The target was the Pvc16 N-terminal domain-containing protein from Xanthomonadaceae.

Target sequence: MSSDQLIAVATDALRGLMQAAVPPATAVVVGPPSPEGEELSGLSVHLYRIAVLPLVRAVPVLGNDGRRKRPELGLQLDYLISGLGGEALEELGLLGAALQALTDSPVRERQRLPELLSQPDRLSTVSPGTLTIQWRVLDMPADQMSGIWLASRMRQRGGVFCRAEAVWQAVRE

Starting minibinder sequence: SEEEAIVKGFAKILRRARRAKRRGNPKSLAFLLKYLRSPHMKRVFKTLSKKDRKEITRGFRRVYGQ

The predicted pose of the binder on its target:
């Protein structure tokens, strides 16, 4: 039983959601904004924080055997989506498309994930079970935004902060 | 057309890769070539006509300096 690919799958899914919102040959890359000095029109999807969600039930579940809980994992994944340094209005248009996509498609269940993935086989390595990913845009305090941009070694500019909450629960044996 | 936009997109990235090579910026060049060879971009490439695929392939050759 393995859930070790879940962070990678969730990140690839967000990349795919962003790629679907922009033209097919527009670059959408996973990774921090790069100081390589190329001003490419595109988006980066940068994971800057990983946390484990507390999975809390309002009422204890006395399932089929009354005492056994299925393995489960909840992840909170925080991302900065930003331009790659291309033409300013074009990049603002790409950021607008990103916001629209996050607003329009805030939830994705496991059966709908392969269409977002660049590597759908990675999802197959996640043990069978339910998987739901929810995205939402974050309203970041200004000092938190500044800290994340500074850690990226980039001057602060337009970006979209969002959170993916990925909840996986194994099937019963 | 959609195919014309895709070809222009590839051409734009390939022009940036040539620039990175001329400027002696191997990290930027490696980044751009890695993106062009990503699973997503391979799938997009396969949607193109034979003529357009040949044009893009010529662009790759110019980056590598045949």
């Amino acid at each position: 039983m393995s859930s070790d690919q879940l962070i990678a799958v969730a990140t690839d899914a967000l990349r795919g959601l962003m790629q679907a919102a922009v033209p097919p040959a527009t670059a959408v890359v996973v990774g921090p904004p790069s100081p390589e000095g190329e001003e490419l029109s595109g988006l980066s999807v940068h994971l800057y924080r990983i946390a484990v969600l507390p999975l809390v039930r309002a009422v204890p579940v006395l399932g089929n055997d009354g005492r056994r809980k299925r393995p489960e994992l909840g992840l909170q994944l925080d991302y900065l989506i930003s331009g790659l340094g291309g033409e300013a209005l074009e990049e603002l248009g790409l950021l607008g498309a990103a916001l629209q996509a996050l607003t329009d498609s805030p939830v994705r269940e496991r059966q709908r994930l392969p269409e977002l993935l660049s590597q759908p086989d990675r999802l197959s390595t996640v043990s069978p079970g339910t998987l739901t990913i929810q995205w939402r845009v974050l309203d970041m305090p200004a000092d938190q935004m500044s800290g994340i941009w500074l850690a990226s070694r980039m001057r602060q500019r337009g970006g979209v902060f969002c959170r993916a909450e990925a909840v996986w629960q194994a099937v019963r044996e | 057309s959609e195919e014309e936009a895709i070809v222009k997109g590839f051409a734009k990235i390939l022009r940036r890769a040539r620039r990175a090579k001329r400027r002696g910026n191997p990290k930027s060049l490696a980044f751009l070539l890695k993106y062009l060879r990503s699973p997503h971009m391979k799938r997009v490439f396969k949607t193109l006509s034979k003529k357009d695929r040949k044009e893009i392939t010529r662009g790759f050759r110019r980056v590598y300096g045949q």

Nothing here was measured; every structure and every outcome is a prediction.

## Round 1: Leu32→Ile

Our model suggested that Leu32→Ile greatly enhanced recognition of the target. In the binder's second helix, Leu32 had only grazed target Leu40, whereas isoleucine rested against both Glu39 and Leu40 in that target loop. The two side chains are the same size, so the gain probably came from a closer fit to the loop. This variant became the running best.

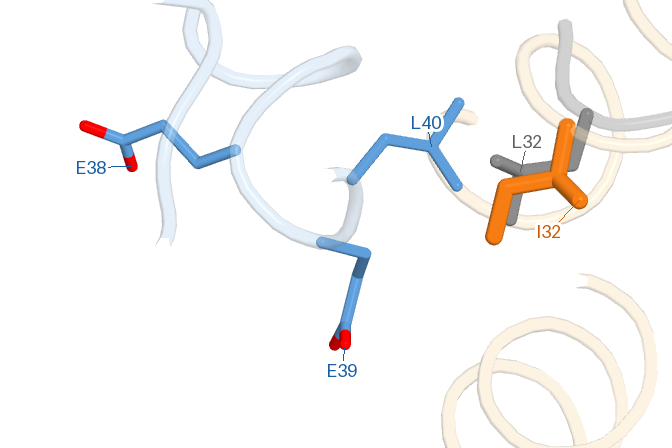
Leu32→Ile beside target Glu38, Glu39 and Leu40, with the old side chain in gray, the new one in orange and target residues in blue. Here and below, any dashes link polar atoms that lie close in one sampled model; a bond that most other predictions lack is treated as absent in the text.

## Round 2: Glu2→Tyr

In silico, Glu2→Tyr was not expected to alter affinity for the target. Glu2, at the start of the binder's first helix, had made no lasting contact, while tyrosine reached target Pro24. Aromatic rings often sit well against proline, but this contact brought no evident benefit, and the mutation was not kept.

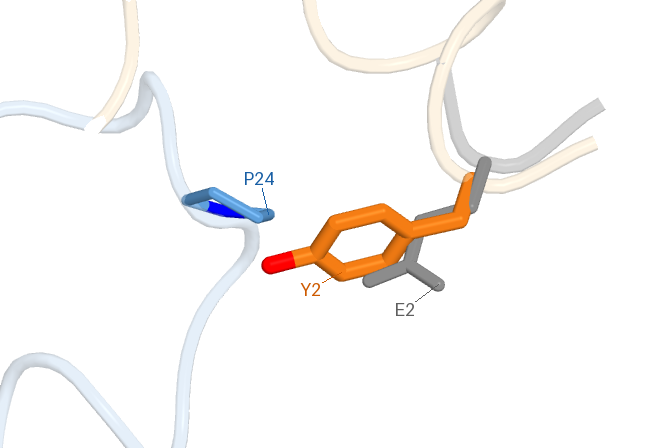
Glu2→Tyr with target Pro24.

## Round 3: Ser28→Tyr/Met41→Tyr

Ser28→Tyr/Met41→Tyr seemed to diminish predicted affinity sharply. Ser28, in the binder's second helix, had hydrogen-bonded to the backbone of target Glu36, and Met41, in the third, had lain against target Ala25. The variant could not be placed reliably on the target, so its contacts were unknown. A bulky ring may not have fitted where serine approached the backbone, but either mutation could have been responsible. Both were dropped.

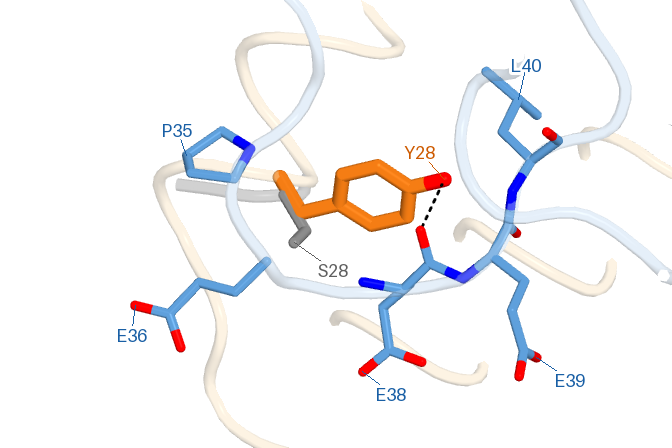
Ser28→Tyr with target Pro35, Glu36, Glu38, Glu39 and Leu40.

## Round 4: Lys12→Val/Ile32→Phe

The Lys12→Val/Ile32→Phe variant's modelled grip on the target was far looser than before. Lys12, in the binder's first helix, had formed a salt bridge with target Glu90, and binder Ile32 had met target Glu39 and Leu40. No trustworthy bound arrangement emerged for the variant. Valine cannot make that salt bridge, and phenylalanine may have crowded the loop, but the two effects could not be separated. Neither mutation was kept.

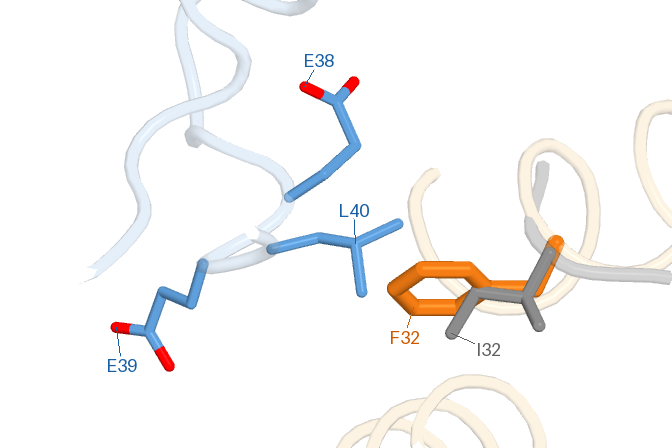
Ile32→Phe with target Glu38, Glu39 and Leu40.

## Round 5: Ala20→Leu

The Ala20→Leu variant, built from the running best, was predicted to be neither a stronger nor a weaker binder. Ala20, in the binder's first helix, had scarcely reached target Glu39, and the longer leucine leaned on it. Binder Ser28 also settled against target Glu36. However, target Glu39 lost its salt bridge with binder Arg23 and its contact with binder Ile32, so gains and losses may have cancelled. Alanine stayed.

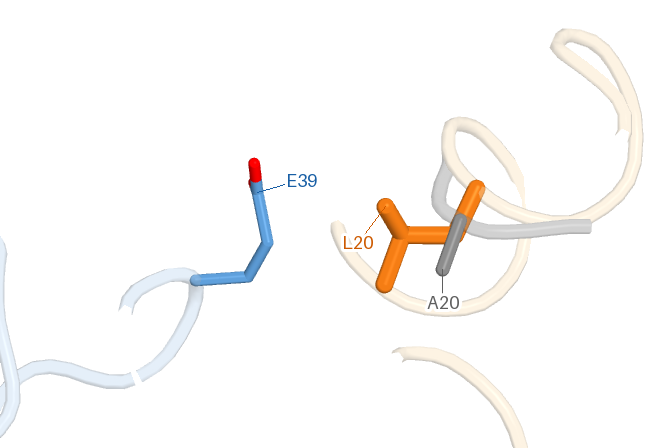
Ala20→Leu with target Glu39.

## Round 6: Arg16→Ala/Tyr35→Gln

Checked in silico, Arg16→Ala/Tyr35→Gln looked like a binder upgrade. In the binder's first helix, Arg16 had hydrogen-bonded to the backbone of target Glu39, whereas alanine sat against target Glu39 and Leu40. In the second helix, Tyr35 had bonded to the backbone of target Thr26 and covered target Ala27 and Val29. Glutamine kept only the Ala27 contact.

Elsewhere, binder Arg19 took over the bond to the Glu39 backbone, and binder Ala5 and Phe10 gained contacts with target Pro24 and Ala25, respectively. Binder Lys27 left target Glu36, binder Ile32 left target Glu39, and binder Arg43 lost its bond to the backbone of target Ser118. Smaller side chains may have let the first helix settle better against the target, although neither mutation could be credited alone. Both joined Ile32 in the running best.

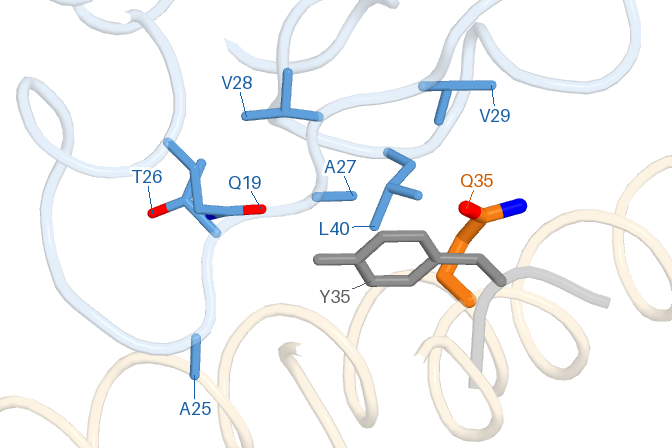
Tyr35→Gln with target residues including Ala25, Thr26, Ala27 and Val29.

## Round 7: Phe31→Thr

Our model suggested that Phe31→Thr hindered recognition of the target. From the binder's second helix, Phe31 had spanned target Val29, Glu36, Gly37 and Leu84, a patch where a strand, a helix and a loop meet. Threonine touched only target Glu38. Binder Ser28 exchanged its contacts with target Glu36 for a hydrogen bond to Glu38, and binder Ala16 came away from target Leu40.

Binder Asn25 gained a bond to the backbone of target Gly37, and binder Ala20 reached target Glu39, but these apparently could not replace the ring's broad nonpolar surface. Phe31 was retained.

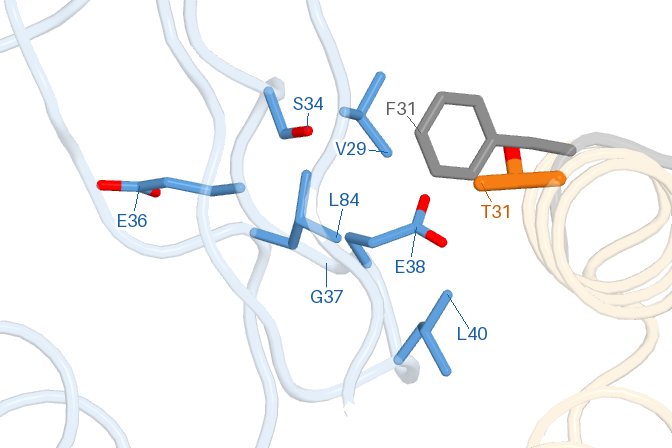
Phe31→Thr with target residues including Val29, Glu36, Gly37, Glu38 and Leu84.

## Round 8: Arg19→Asn

In silico, Arg19→Asn was expected to leave affinity much as it was. Arg19, in the binder's first helix, had held target Glu39 through a backbone hydrogen bond and a salt bridge, while the shorter, neutral asparagine hardly reached it. Binder Arg23 also paired with Glu39, which may explain why the loss was tolerated. The running best kept Arg19.

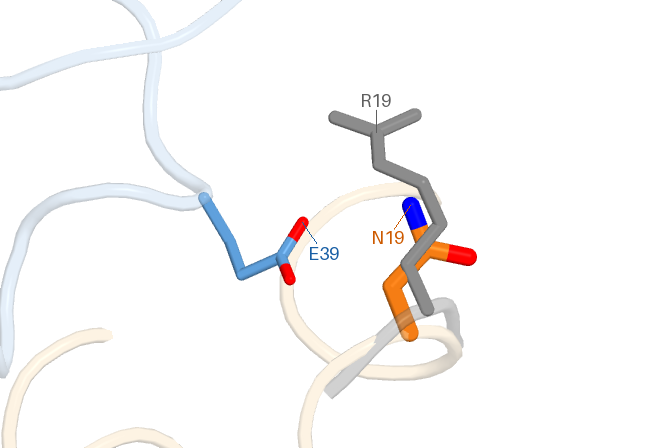
Arg19→Asn with target Glu39.

## Round 9: Phe10→Tyr

Phe10→Tyr seemed to leave predicted affinity intact. At this position in the binder's first helix, either ring lay against target Ala25, and the added hydroxyl found no hydrogen-bond partner on the target. Binder Met41 lost contact with target Thr26 and Ala27 at no apparent cost. The mutation was not carried forward.

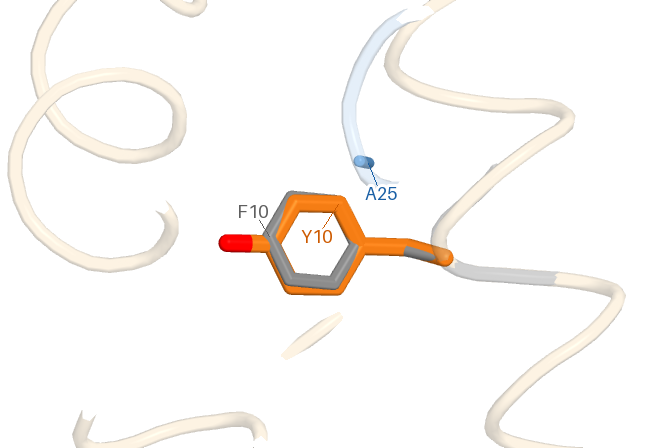
Phe10→Tyr with target Ala25.

## Round 10: Arg19→Pro/Arg23→Pro

The Arg19→Pro/Arg23→Pro variant's computed grip on the target was much looser than that of the running best. Both arginines, in the binder's first helix, had formed salt bridges with target Glu39, and Arg19 had also bonded to its backbone. The variant had no dependable placement on the target.

Proline lacks the backbone amide hydrogen that a helix relies on, so two of them probably distorted this one. Losing the Arg19 contacts alone had been tolerated in round 8, which pointed to helix damage, the loss of both charges together, or a combination. The variant was discarded.

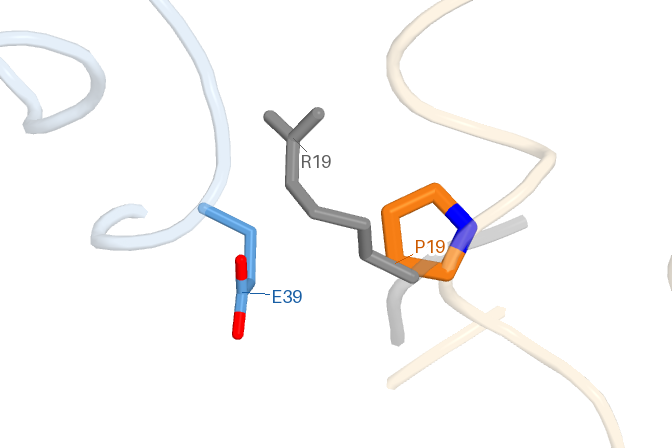
Arg19→Pro with target Glu39, shown with the variant laid onto the earlier design's pose.

## Round 11: Ile6→Trp/Phe31→Tyr

The Ile6→Trp/Phe31→Tyr variant was built from the running best and was predicted to be the weaker binder. In the binder's first helix, tryptophan kept the contact Ile6 had made with target Pro24 and added target Ala25. Binder Tyr31 still met target Glu36 and Gly37, but traded Val29 and Leu84 for Leu40. Binder Gln35 picked up target Val29.

A polar hydroxyl may have been poorly suited to the nonpolar Val29 and Leu84, contacts that threonine had also lost in round 7. Tryptophan could not be ruled out as a cause, however, and neither mutation was kept.

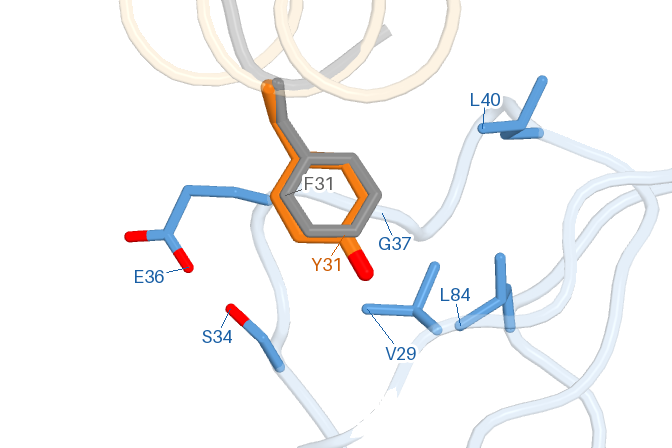
Phe31→Tyr with target residues including Val29, Glu36, Gly37, Leu40 and Leu84.

## Round 12: Lys42→Arg

Checked in silico, Lys42→Arg looked like a wash. Neither side chain made a lasting target contact from this position in the binder's third helix, and the positive charge was conserved, which probably explained the result. Lys42 stayed.

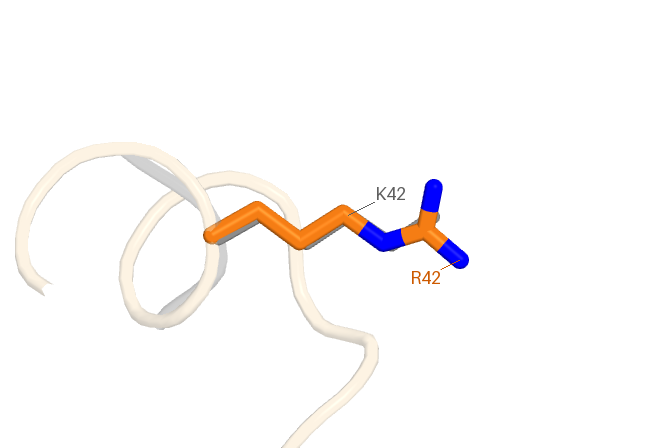
Lys42→Arg, with no target residue near enough to be drawn.

## Round 13: Met41→Phe

Our model suggested that Met41→Phe did not appreciably affect recognition of the target. In the binder's third helix, phenylalanine covered the same target loop residues as methionine: Ala25, Thr26 and Ala27. Binder Lys27 replaced Ser28 in packing against target Glu36, binder Gln35 reached target Val29, and binder Ala5 left target Pro24. The position apparently had room for a ring, so ring size at 41 was an unlikely explanation for round 3. Methionine was retained.

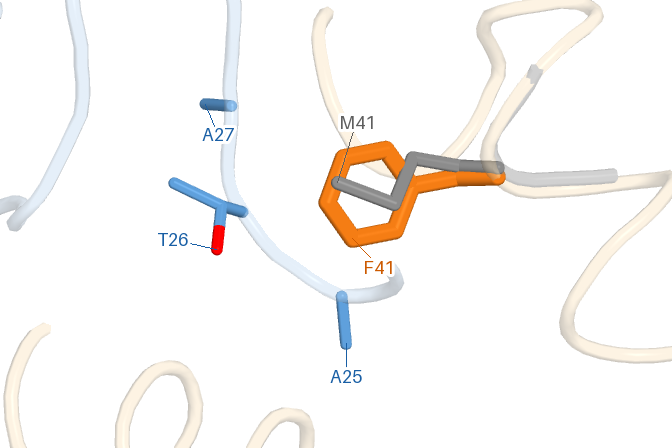
Met41→Phe with target Ala25, Thr26 and Ala27.

## Round 14: Ile32→Lys

In silico, Ile32→Lys was not expected to shift affinity. Lysine preserved the second helix's contact with target Leu40 and added hydrogen bonds to the backbone of target Glu36 and Glu38. Binder Lys27 also reached Glu36, but binder Ser28 lost its hold on that residue, and binder Ala16 left target Glu39. Lysine's hydrocarbon stem probably stood in for isoleucine, while its new bonds only offset the losses. The running best kept Ile32.

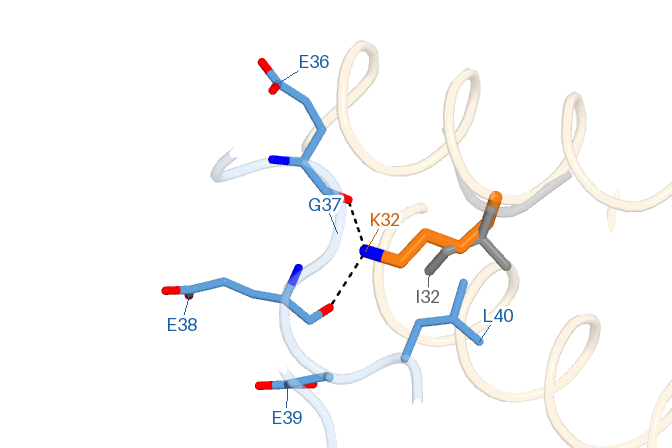
Ile32→Lys with target Glu36 through Leu40.

## Round 15: Ile6→Leu/Arg23→Lys

Ile6→Leu/Arg23→Lys seemed to leave computed affinity about the same. Both mutations conserved the chemistry of the binder's first helix: leucine still touched target Pro24, and lysine kept the salt bridge to target Glu39 while also lying against it. Binder Arg19 gained packing with Glu39, and binder Ala5 lost contact with Pro24. Neither mutation was adopted.

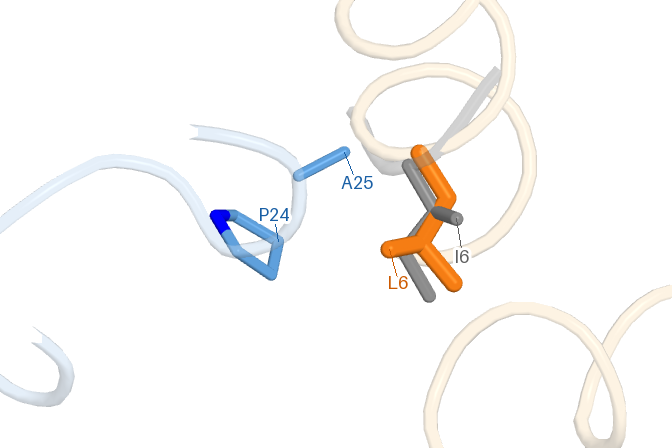
Ile6→Leu with target Pro24 and Ala25.

## Round 16: Ala5→Leu/Arg19→Asn

The Ala5→Leu/Arg19→Asn variant's predicted grip on the target was no tighter or looser than before. In the binder's first helix, leucine met target Pro24 as alanine had, reaching nothing new. Asparagine again gave up the hydrogen bond and salt bridge to target Glu39. Since that change had been neutral alone, the extra bulk at position 5 probably mattered little too. The running best was unchanged.

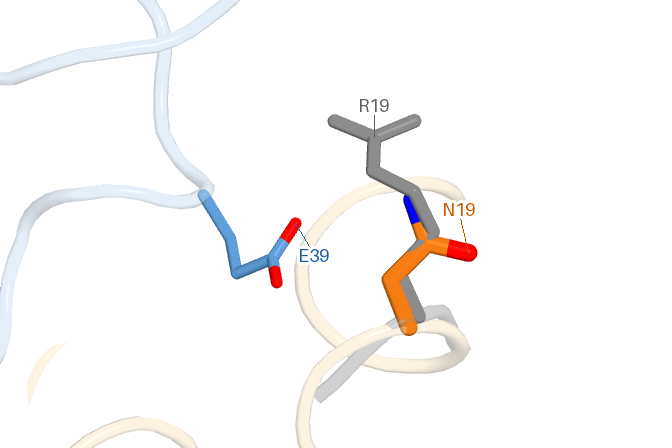
Arg19→Asn with target Glu39.

## The best design and what the target favors

The best design came from round 6 and carried Arg16→Ala/Leu32→Ile/Tyr35→Gln. It was predicted to be a far better binder than the start, and its interface was modelled with confidence.

Final sequence: SEEEAIVKGFAKILRAARRAKRRGNPKSLAFILKQLRSPHMKRVFKTLSKKDRKEITRGFRRVYGQ

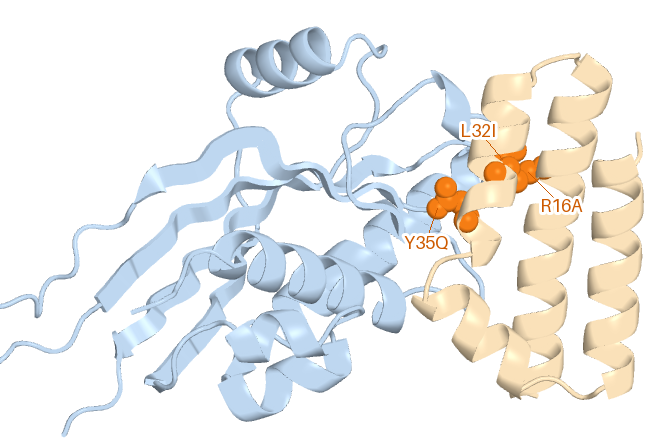
The whole final complex, with the target in pale blue, the binder in pale orange and side chains that differ from the start as orange spheres.

The predictions favored phenylalanine at binder position 31, covering target Val29, Glu36, Gly37 and Leu84. At binder position 32, they favored a side chain that fitted closely against the target's Leu40 loop: isoleucine did far better than leucine, and lysine later matched it. Alanine at 16 and glutamine at 35 were favored as a pair over the larger originals.

Positive side chains on the binder met the target's acidic residues, with Lys12 at Glu90 and Arg19 and Arg23 at Glu39. Asparagine was tolerated at 19, and separately lysine at 23. Nonpolar binder residues at 5, 6, 10 and 41 lined the target loop from Pro24 to Ala27, where added bulk brought no predicted gain. Binder Ser28 bonded to the backbone of target Glu36, while binder Pro39 and His40, which were never mutated, met target Ser118 and Gln19.

The predictions argued against threonine at binder position 31 and paired prolines in the first helix. They also disfavored Ser28→Tyr/Met41→Tyr, Lys12→Val/Ile32→Phe and Ile6→Trp/Phe31→Tyr, although no single mutation in those pairs could be blamed. New contacts alone were a poor guide, since they often displaced existing ones.